The starting design was an antibody Fv set against a largely helical surface of a STAS domain-containing protein from unclassified Candidatus Riflebacteria.

Target: MSGNINYKFTDKVFIAEIAGYAELTLMEGLVEKFFEKLDEDFTDFVFNFARMTLINSSALGKLLEIISEGMGRDGVKILFCSIPATSKLGMASLGILDYVEEFASVEEALLRLKSA

Starting design: VH: QVQLLESGGKLVKPGGSLRLSCAASGFTINDYLMIWIRQAPGKGLEWISYILKNSNSSIYADSLMGRFTISRDNAKNSLYLQMNSLRTEDTAVYYCARPGPPKLMEGIRYRGLDHWGQGTLVTVSS VL: DIVMTQSPLSLPVTPGEPASISCRSSQSLVFYEGYSNLEWYLQKPGQSPQLLIYLVSFRFSGVPDRFSGSGSGTDFTLKISRVEAEDAGVYYCMQMLFAPITFGGGTKVEIK

The predicted pose of the binder on its target:
């Protein structure tokens, strides 16, 4: 069982599409890329879960780490898109959903960023 | 003071319907994940359903086979469980519960289900 | 579904003696280094369940320090250092990282 992340960095907008099985190793890679772009003064971060099929507890913890670091930076916006219903409980239980804007699709998230 | 009070439990015949209520006070029900849990006589705790804050998403135990619906009425600050096609195995005390507010990771203090109602008994029998 | 398995199912104990309750999850509940999402509840006779411990080892407000939790990953333990009469009831472990929310089968602690 494997996962993959596809990145797009356009107009200082960070877009990551998480696909397949989200587990520790995959999400450590996401954390590293997030920090890299955070240090490059990106402030708009979109995480698209439309192709994610499974997430384990360690991966949820890495999302929590991203939220904690992003909240320490002025002007940073973190948007989550297309969260599978079965994954929302873990994100809610860890408080992740209190600190992100949630959208049904990546397209809606991008429209939200343009209107700001 | 946070309080949850279930009501509406009674004796019903198999195939019947019943709506349970959970009245909340001391907090705004729409701001919280809300959960129904039941306990058959002499048995353990069984999760039934939850509804995320702002009515964002509702999920049900597969064993319910689409017979139950969770909802809330923000004007009445109340949570509901509509139960249809009731069966004898649905006989249980039904609880509503609320988790505490989540905490940020530094000094992690996630609170579990820190508030429960007193429960309301549903008996399904001929 | 994550299965939560408790042992023993019944635990008679003499007042003043220690008690130990085991809970195992069918998959890891570790979400962060040193932290697992595992909670313990007590249901006293005739009462609703009440939260005792969250995040494996953190006592909820008002819970006496004779209650302690430990473990990580898939293996967790609740200990009562000196059982008192008011500790009688059924103890449940629970996880709520993954739907469906699941409880252990319960451990009935009885005072002899």
């Amino acid at each position: 069982m494997s996962g993959n992340i596809n990145y797009k960095f356009t107009d200082k907008v960070f877009i990551a599409e998480i696909a397949g099985y989200a587990e520790l190793t995959l999400m450590e890679g996401l954390v590293e890329k997030f920090f890299e772009k955070l240090d490059e003064d990106f402030t708009d971060f979109v995480f698209n879960f439309a192709r994610m099929t499974l997430i384990n507890s360690s991966a949820l913890g890495k999302l929590l780490e991203i939220i904690s670091e992003g909240m320490g930076r002025d002007g940073v916006k973190i948007l989550f898109c297309s969260i599978p219903a079965t994954s929302k409980l873990g994100m809610a239980s860890l408080g992740i959903l209190d600190y992100v804007e949630e959208f049904a699709s990546v397209e809606e998230a991008l429209l939200r960023l343009k209107s700001a | 003071q946070v309080q949850l009070l279930e009501s509406g439990g009674k004796l019903v015949k198999p195939g019947g319907s019943l709506r349970l209520s959970c009245a909340a006070s001391g907090f705004t029900i729409n701001d919280y994940l809300m959960i129904w849990i039941r306990q058959a006589p002499g048995k353990g705790l069984e999760w039934i359903s939850y509804i995320l804050k702002n009515s964002n998403s509702s999920i049900y135990a597969d064993s319910l086979m689409g017979r139950f619906t969770i909802s809330r009425d923000n004007a009445k600050n109340s949570l509901y469980l509509q139960m249809n096609s009731l069966r004898t195995e649905d006989t249980a005390v039904y609880y509503c519960a609320r988790p505490g507010p989540p905490k940020l990771m530094e000094g992690i203090r996630y609170r579990g289900l820190d508030h429960w109602g007193q429960g309301t008994l549903v008996t399904v029998s001929s | 579904d994550i299965v939560m398995t408790q042992s023993p199912l019944s635990l008679p104990v003499t007042p003043g003696e220690p008690a130990s309750i085991s809970c195992r999850s069918s998959q890891s509940l570790v979400f962060y280094e040193g932290y697992s999402n595992l909670e313990w509840y007590l249901q006293k006779p005739g009462q609703s369940p009440q939260l005792l411990i969250y995040l494996v080892s953190f006592r909820f407000s008002g819970v006496p320090d004779r209650f302690s939790g430990s473990g990580s990953g898939t293996d967790f333990t609740l200990k009562i250092s000196r059982v008192e009469a008011e500790d009688a009831g059924v103890y449940y472990c629970m996880q709520m990282l993954f739907a469906p929310i699941t409880f252990g089968g319960g451990t009935k602690v009885e005072i002899k």

All structures and binding effects described here were computed, and experiments would be needed to confirm them. Residues are numbered sequentially along each chain.

VL made backbone hydrogen bonds from S28, V30 and F31 to the target's S57–G61 stretch, and from M96 and L97 to target S93 and G90, respectively. VL F31 and L97 also lay against target L94, while VH Y50, VL M96 and VL I101 gathered around target L89. VH L52 rested on target K88, and VH K53 formed a salt bridge with target D98.

## Candidate 1: both chains

The combination of VH L33R, VH K53R, VL V30F and VL N37I made predicted binding much weaker. In the template, VH K53 supplied the salt bridge and VL V30 hydrogen-bonded to target S57 and S58, while VH L33 and VL N37 only grazed the target. The candidate could not be placed reliably, and no single mutation could be blamed. The starting design remained the template.

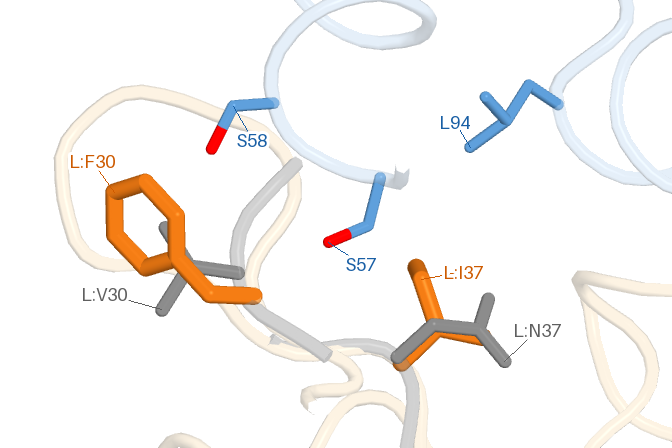
VL V30F and N37I near target S57, S58 and L94, with old side chains in gray, new ones in orange and target residues in blue. These views use one predicted model apiece and draw its polar contacts as dashes; the text goes by what most predictions agree on, which may be fewer bonds.

## Candidate 2: VL position 97

VL L97H was predicted to diminish binding sharply and was dropped. The leucine had nestled against target S57 and L94 while its backbone bonded to that of target G90. No dependable pose emerged with histidine, but a polar ring may have been a poor substitute for an aliphatic side chain here.

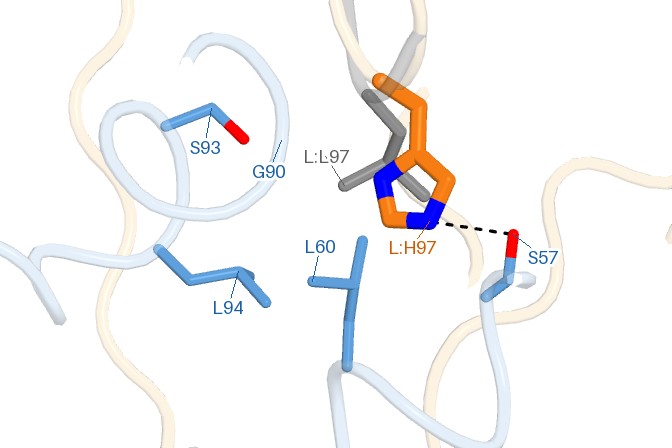
VL L97H among target S57, L60, G90, S93 and L94.

## Candidate 3: CDR-H3, L1 and L3

With VH Y110K and VL V30I, Y32S and L97P, predicted binding was greatly reduced, so the template stood. VH Y110 had touched target S93, and VL Y32 had skimmed target E65. The new contacts were uncertain. Proline lacks an amide hydrogen and restricts the backbone, so it could have disturbed the bond between VL position 97 and target G90, although its effect was not isolated.

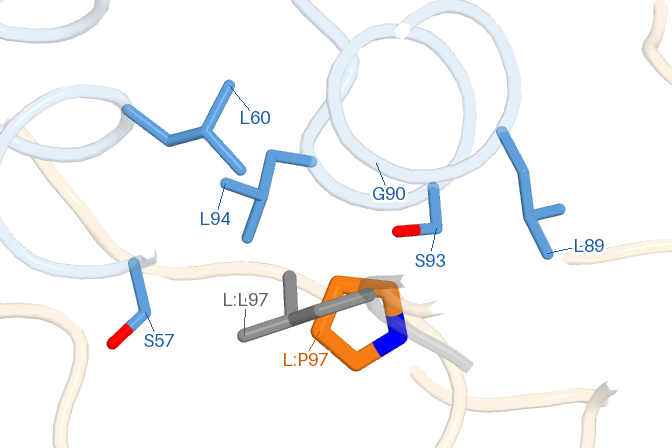
VL L97P with target S57, L60, L89, G90, S93 and L94.

## Candidate 4: CDR-H2, L1 and L3

When VH S57G was joined by VL L29I, F31W and L97G, the modelled interaction got much weaker, and none was kept. VH S57 and VL L29 had been peripheral, whereas VL F31 and L97 had both covered target S57 and L94. Enlarging one of these side chains while deleting the other plausibly spoiled their fit, but there was no trustworthy pose to check.

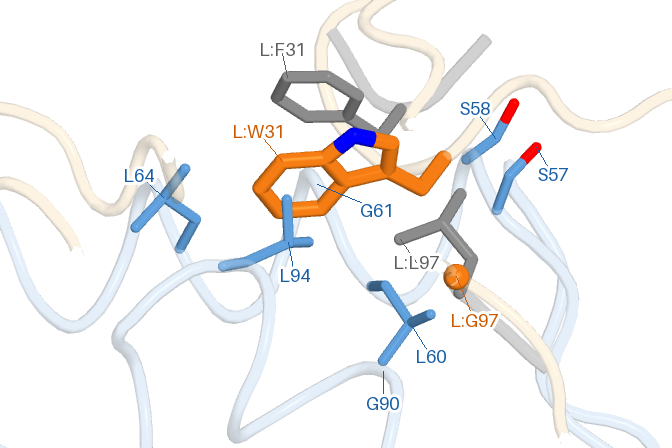
VL F31W and L97G, laid onto the template's pose, near target S57, G61, L64, G90 and L94.

## Candidate 5: VL position 99

VL A99Y reduced predicted binding and was set aside. Alanine had made only glancing contact with target T86 and L89, whereas tyrosine pressed against T86. That fuller contact did not explain the decline.

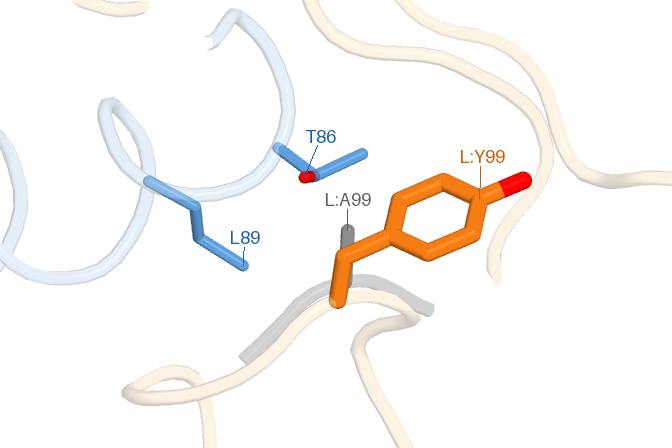
VL A99Y beside target T86 and L89.

## Candidate 6: VL position 37

VL N37K was predicted to boost binding greatly. Asparagine had scarcely reached target L94, but the longer lysine settled against target S93. Its reach and flexible methylene chain may have filled space at the interface, apparently outweighing the loss of the backbone hydrogen bond between VL F31 and target G61. This candidate became the template.

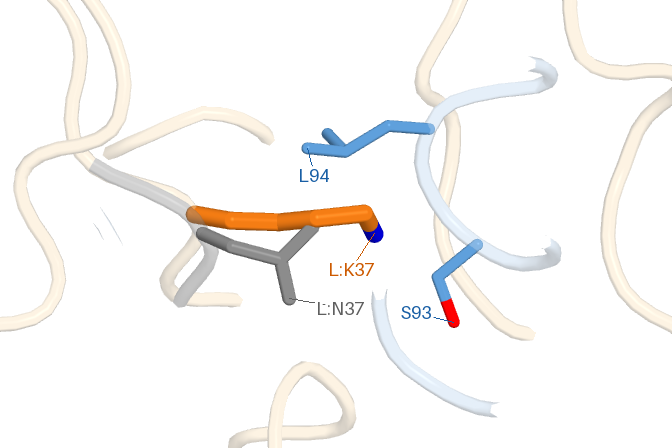
VL N37K next to target S93 and L94.

## Candidate 7: VH position 52

After VH L52Y, predicted binding was much weaker, and the template was retained. Leucine had leaned on target K88. Tyrosine kept that contact, extended to target L89 and A92, and hydrogen-bonded to the backbone of target A85 and L89. Elsewhere, VH K53 gained a bond to the backbone of target L97 and VL M96 met target L89, but VL V30 lost its backbone bond to target S58. These mostly favorable-looking changes did not account for so large a drop.

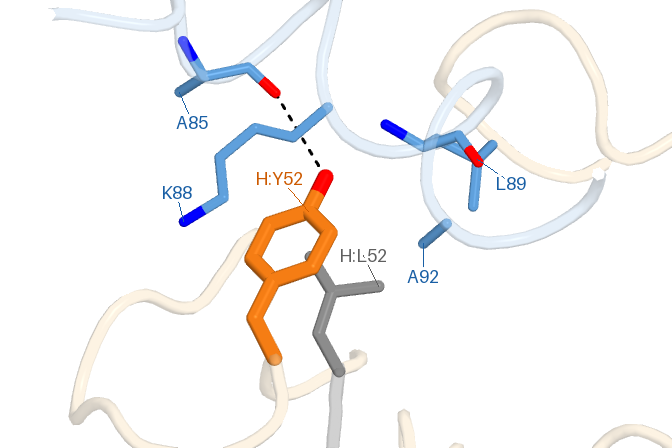
VH L52Y with target A85, K88, L89 and A92.

## Candidate 8: CDR-H1, H3, L1 and L3

Together, VH L33P, VH Y110S, VL L29M and VL L97F sharply reduced predicted binding and were discarded. In the current template, VH Y110 lay against target L64 and L94 and bonded to the L94 backbone, a span serine could hardly cover. VL L97 had also adjoined target L94, while the other mutated residues were marginal. Disruption around target L94 was a reasonable guess, although the candidate's placement was unresolved.

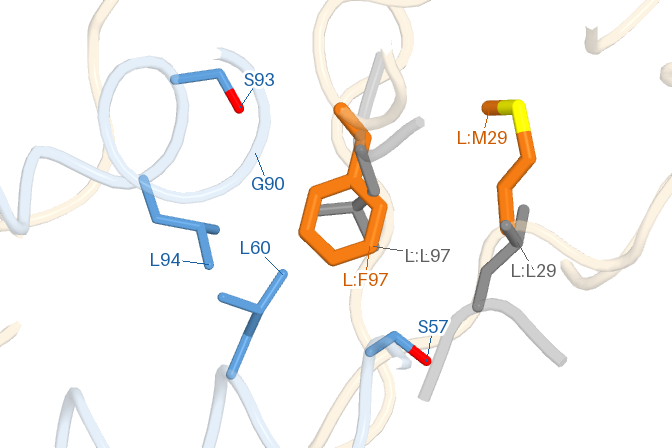
VL L97F and L29M near target S57, L60, G90, S93 and L94.

## Candidate 9: VL position 96

With VL M96A, the modelled interaction got far weaker, so methionine stayed. The backbone hydrogen bond to target S93 survived, and the losses appeared in the other chain: VH L104 left target L64 and M71, and VH Y110 no longer packed against target L94. This suggested that the methionine side chain helped hold CDR-H3 in position.

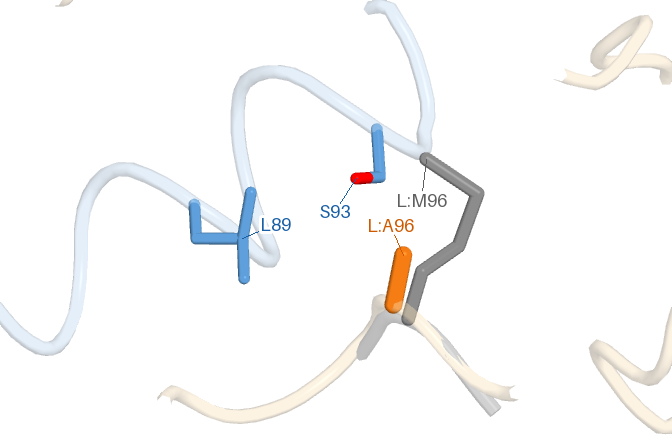
VL M96A beside target L89 and S93.

## Candidate 10: VL position 97

VL L97Y made predicted binding much weaker and was not adopted. Leucine had combined a backbone bond to target G90 with nonpolar contact to target L94. Tyrosine, like histidine, yielded no reliable pose, suggesting that this site suited leucine's branched shape better than a flat ring.

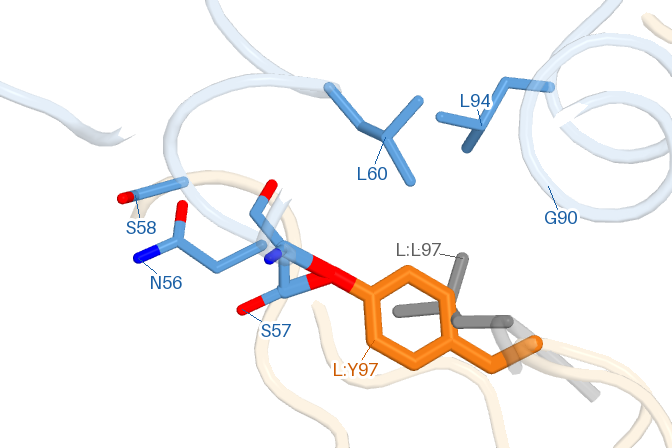
VL L97Y among target N56, S57, S58, L60, G90 and L94.

## Candidate 11: CDR-H2, H3 and L1

When VH L52Y, Y110I and R111Y were combined with VL V30E, predicted binding was improved. VH Y52 contacted target K88, L89 and A92 and bonded to the L89 backbone. VH I110 stayed against target L94 but gave up tyrosine's hydrogen bond and its contact with target L64. VH position 111 had no persistent target contact before or after, and VL E30 kept the backbone bond to target S57 but not to S58.

All four mutations entered the template. Because VH L52Y alone had been strongly unfavorable, its effect apparently depended on, or was offset by, the others. The contacts did not reveal how.

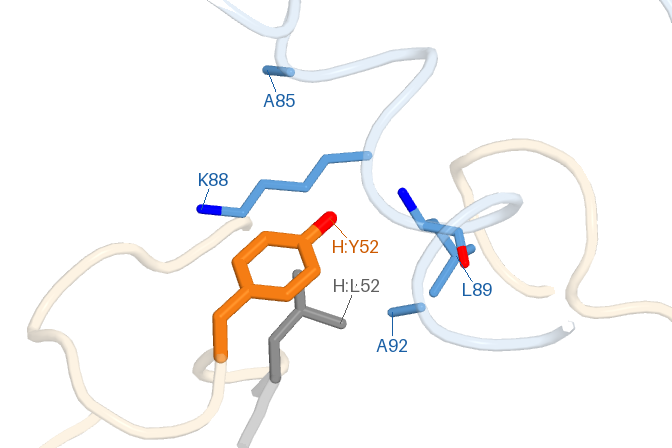
VH L52Y facing target A85, K88, L89 and A92.

## Candidate 12: VH position 33

VH L33N gave stronger predicted binding and was carried forward. Leucine had brushed target L89, and asparagine merely brushed target A92, so the benefit was probably indirect. VH Y52 gained a hydrogen bond to the backbone of target A85, VH I59 met target T86, and the VH G107 backbone bonded to target Y99. The smaller, polar residue may have let neighboring loops settle closer.

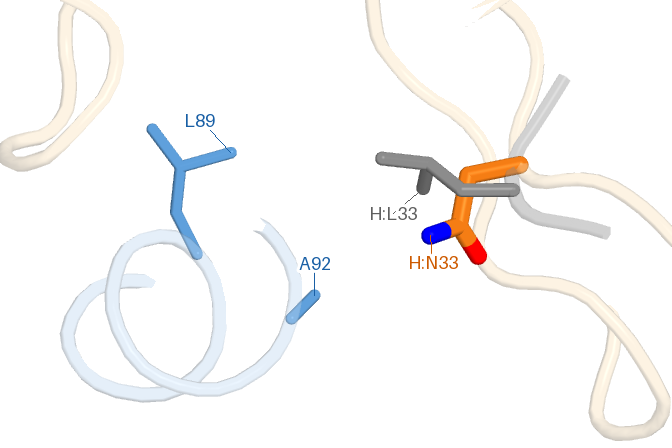
VH L33N near target L89 and A92.

## Candidate 13: VH position 59

VH I59P left predicted binding essentially unchanged, and the template was kept. Isoleucine had rested on target A85 and T86, whereas proline made no lasting contact. The bond from VH Y52 to target A85 and the contact of VL A99 with target T86 also disappeared. VH Y60 came against target A85, perhaps compensating.

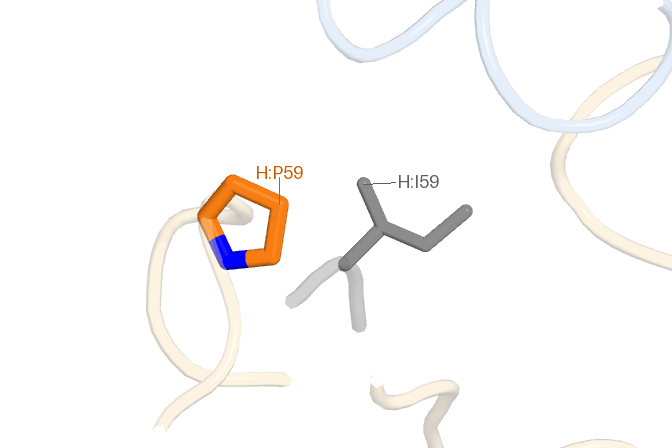
VH I59P, with the old binder laid onto the new pose and no target residue close enough to be drawn.

## Candidate 14: VH position 109

With VH R109Q, the modelled interaction stayed about the same, so arginine was retained. Glutamine lost arginine's salt bridge to target D98 and its backbone bond to target G95, and VH G107, I108 and Y111 also lost contacts. New packing of VH I59, P102 and L104 against target L89, G95 and L64, respectively, may have balanced this, implying that CDR-H3 had more than one workable arrangement.

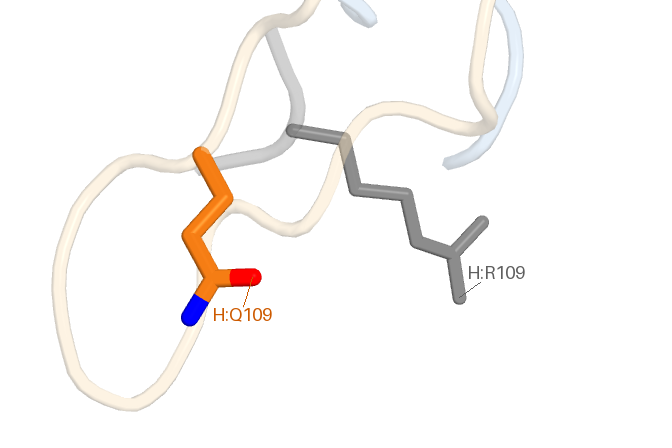
VH R109Q, shown with the old binder laid onto the new pose and no target residue within drawing range.

## Candidate 15: VH position 59

VH I59Q made no appreciable difference to predicted binding and was not taken up. Glutamine traded isoleucine's packing against target A85 and T86 for a hydrogen bond to the A85 backbone. As with proline, VH Y52 lost its bond to target A85 and VL A99 left target T86, suggesting that this edge of the interface was tolerant.

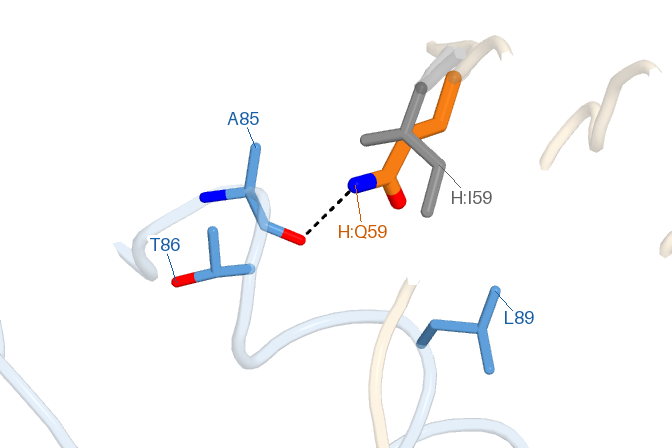
VH I59Q beside target A85, T86 and L89.

## The resulting design

Candidate 12 was the best overall, with much stronger predicted binding than the start and a confidently modelled interface. It carried VH L33N, L52Y, Y110I and R111Y, together with VL V30E and N37K.

Final design: VH: QVQLLESGGKLVKPGGSLRLSCAASGFTINDYNMIWIRQAPGKGLEWISYIYKNSNSSIYADSLMGRFTISRDNAKNSLYLQMNSLRTEDTAVYYCARPGPPKLMEGIRIYGLDHWGQGTLVTVSS VL: DIVMTQSPLSLPVTPGEPASISCRSSQSLEFYEGYSKLEWYLQKPGQSPQLLIYLVSFRFSGVPDRFSGSGSGTDFTLKISRVEAEDAGVYYCMQMLFAPITFGGGTKVEIK

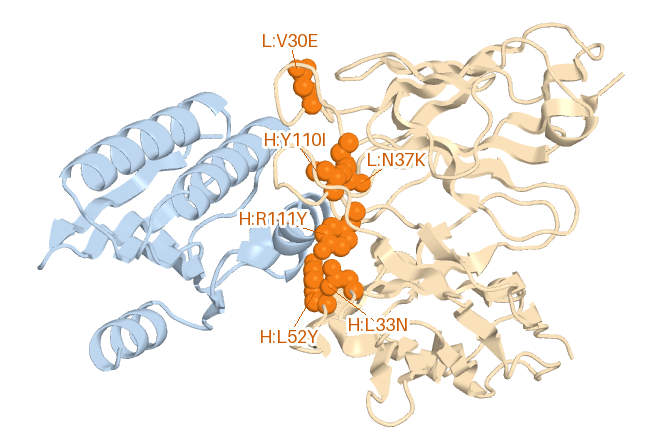
The whole final complex, with the target in pale blue, the binder in pale orange and side chains that differ from the start as orange spheres.

## What the target favored

The predictions favored nonpolar cover for the target's leucines: VH Y50, VH Y52 and VL I101 at target L89, and VL F31, VL L97 and VH I110 at target L94. Around these lay backbone hydrogen bonds from VL to target S57, G90 and S93. Target D98 paired with VH K53 and R109, though the latter was replaceable, and VH Y111 reached target S93, G95 and D98 in the final model.

The clearest side-chain preferences were a long lysine at VL 37, a small polar asparagine at VH 33, methionine at VL 96 and leucine at VL 97. VH 59 accepted varied chemistry, while tyrosine at VH 52 was favored only as part of a combination. The predictions argued against a bulky tyrosine at VL 99 and, more strongly, against trimming VL M96 to alanine or placing a ring at VL 97.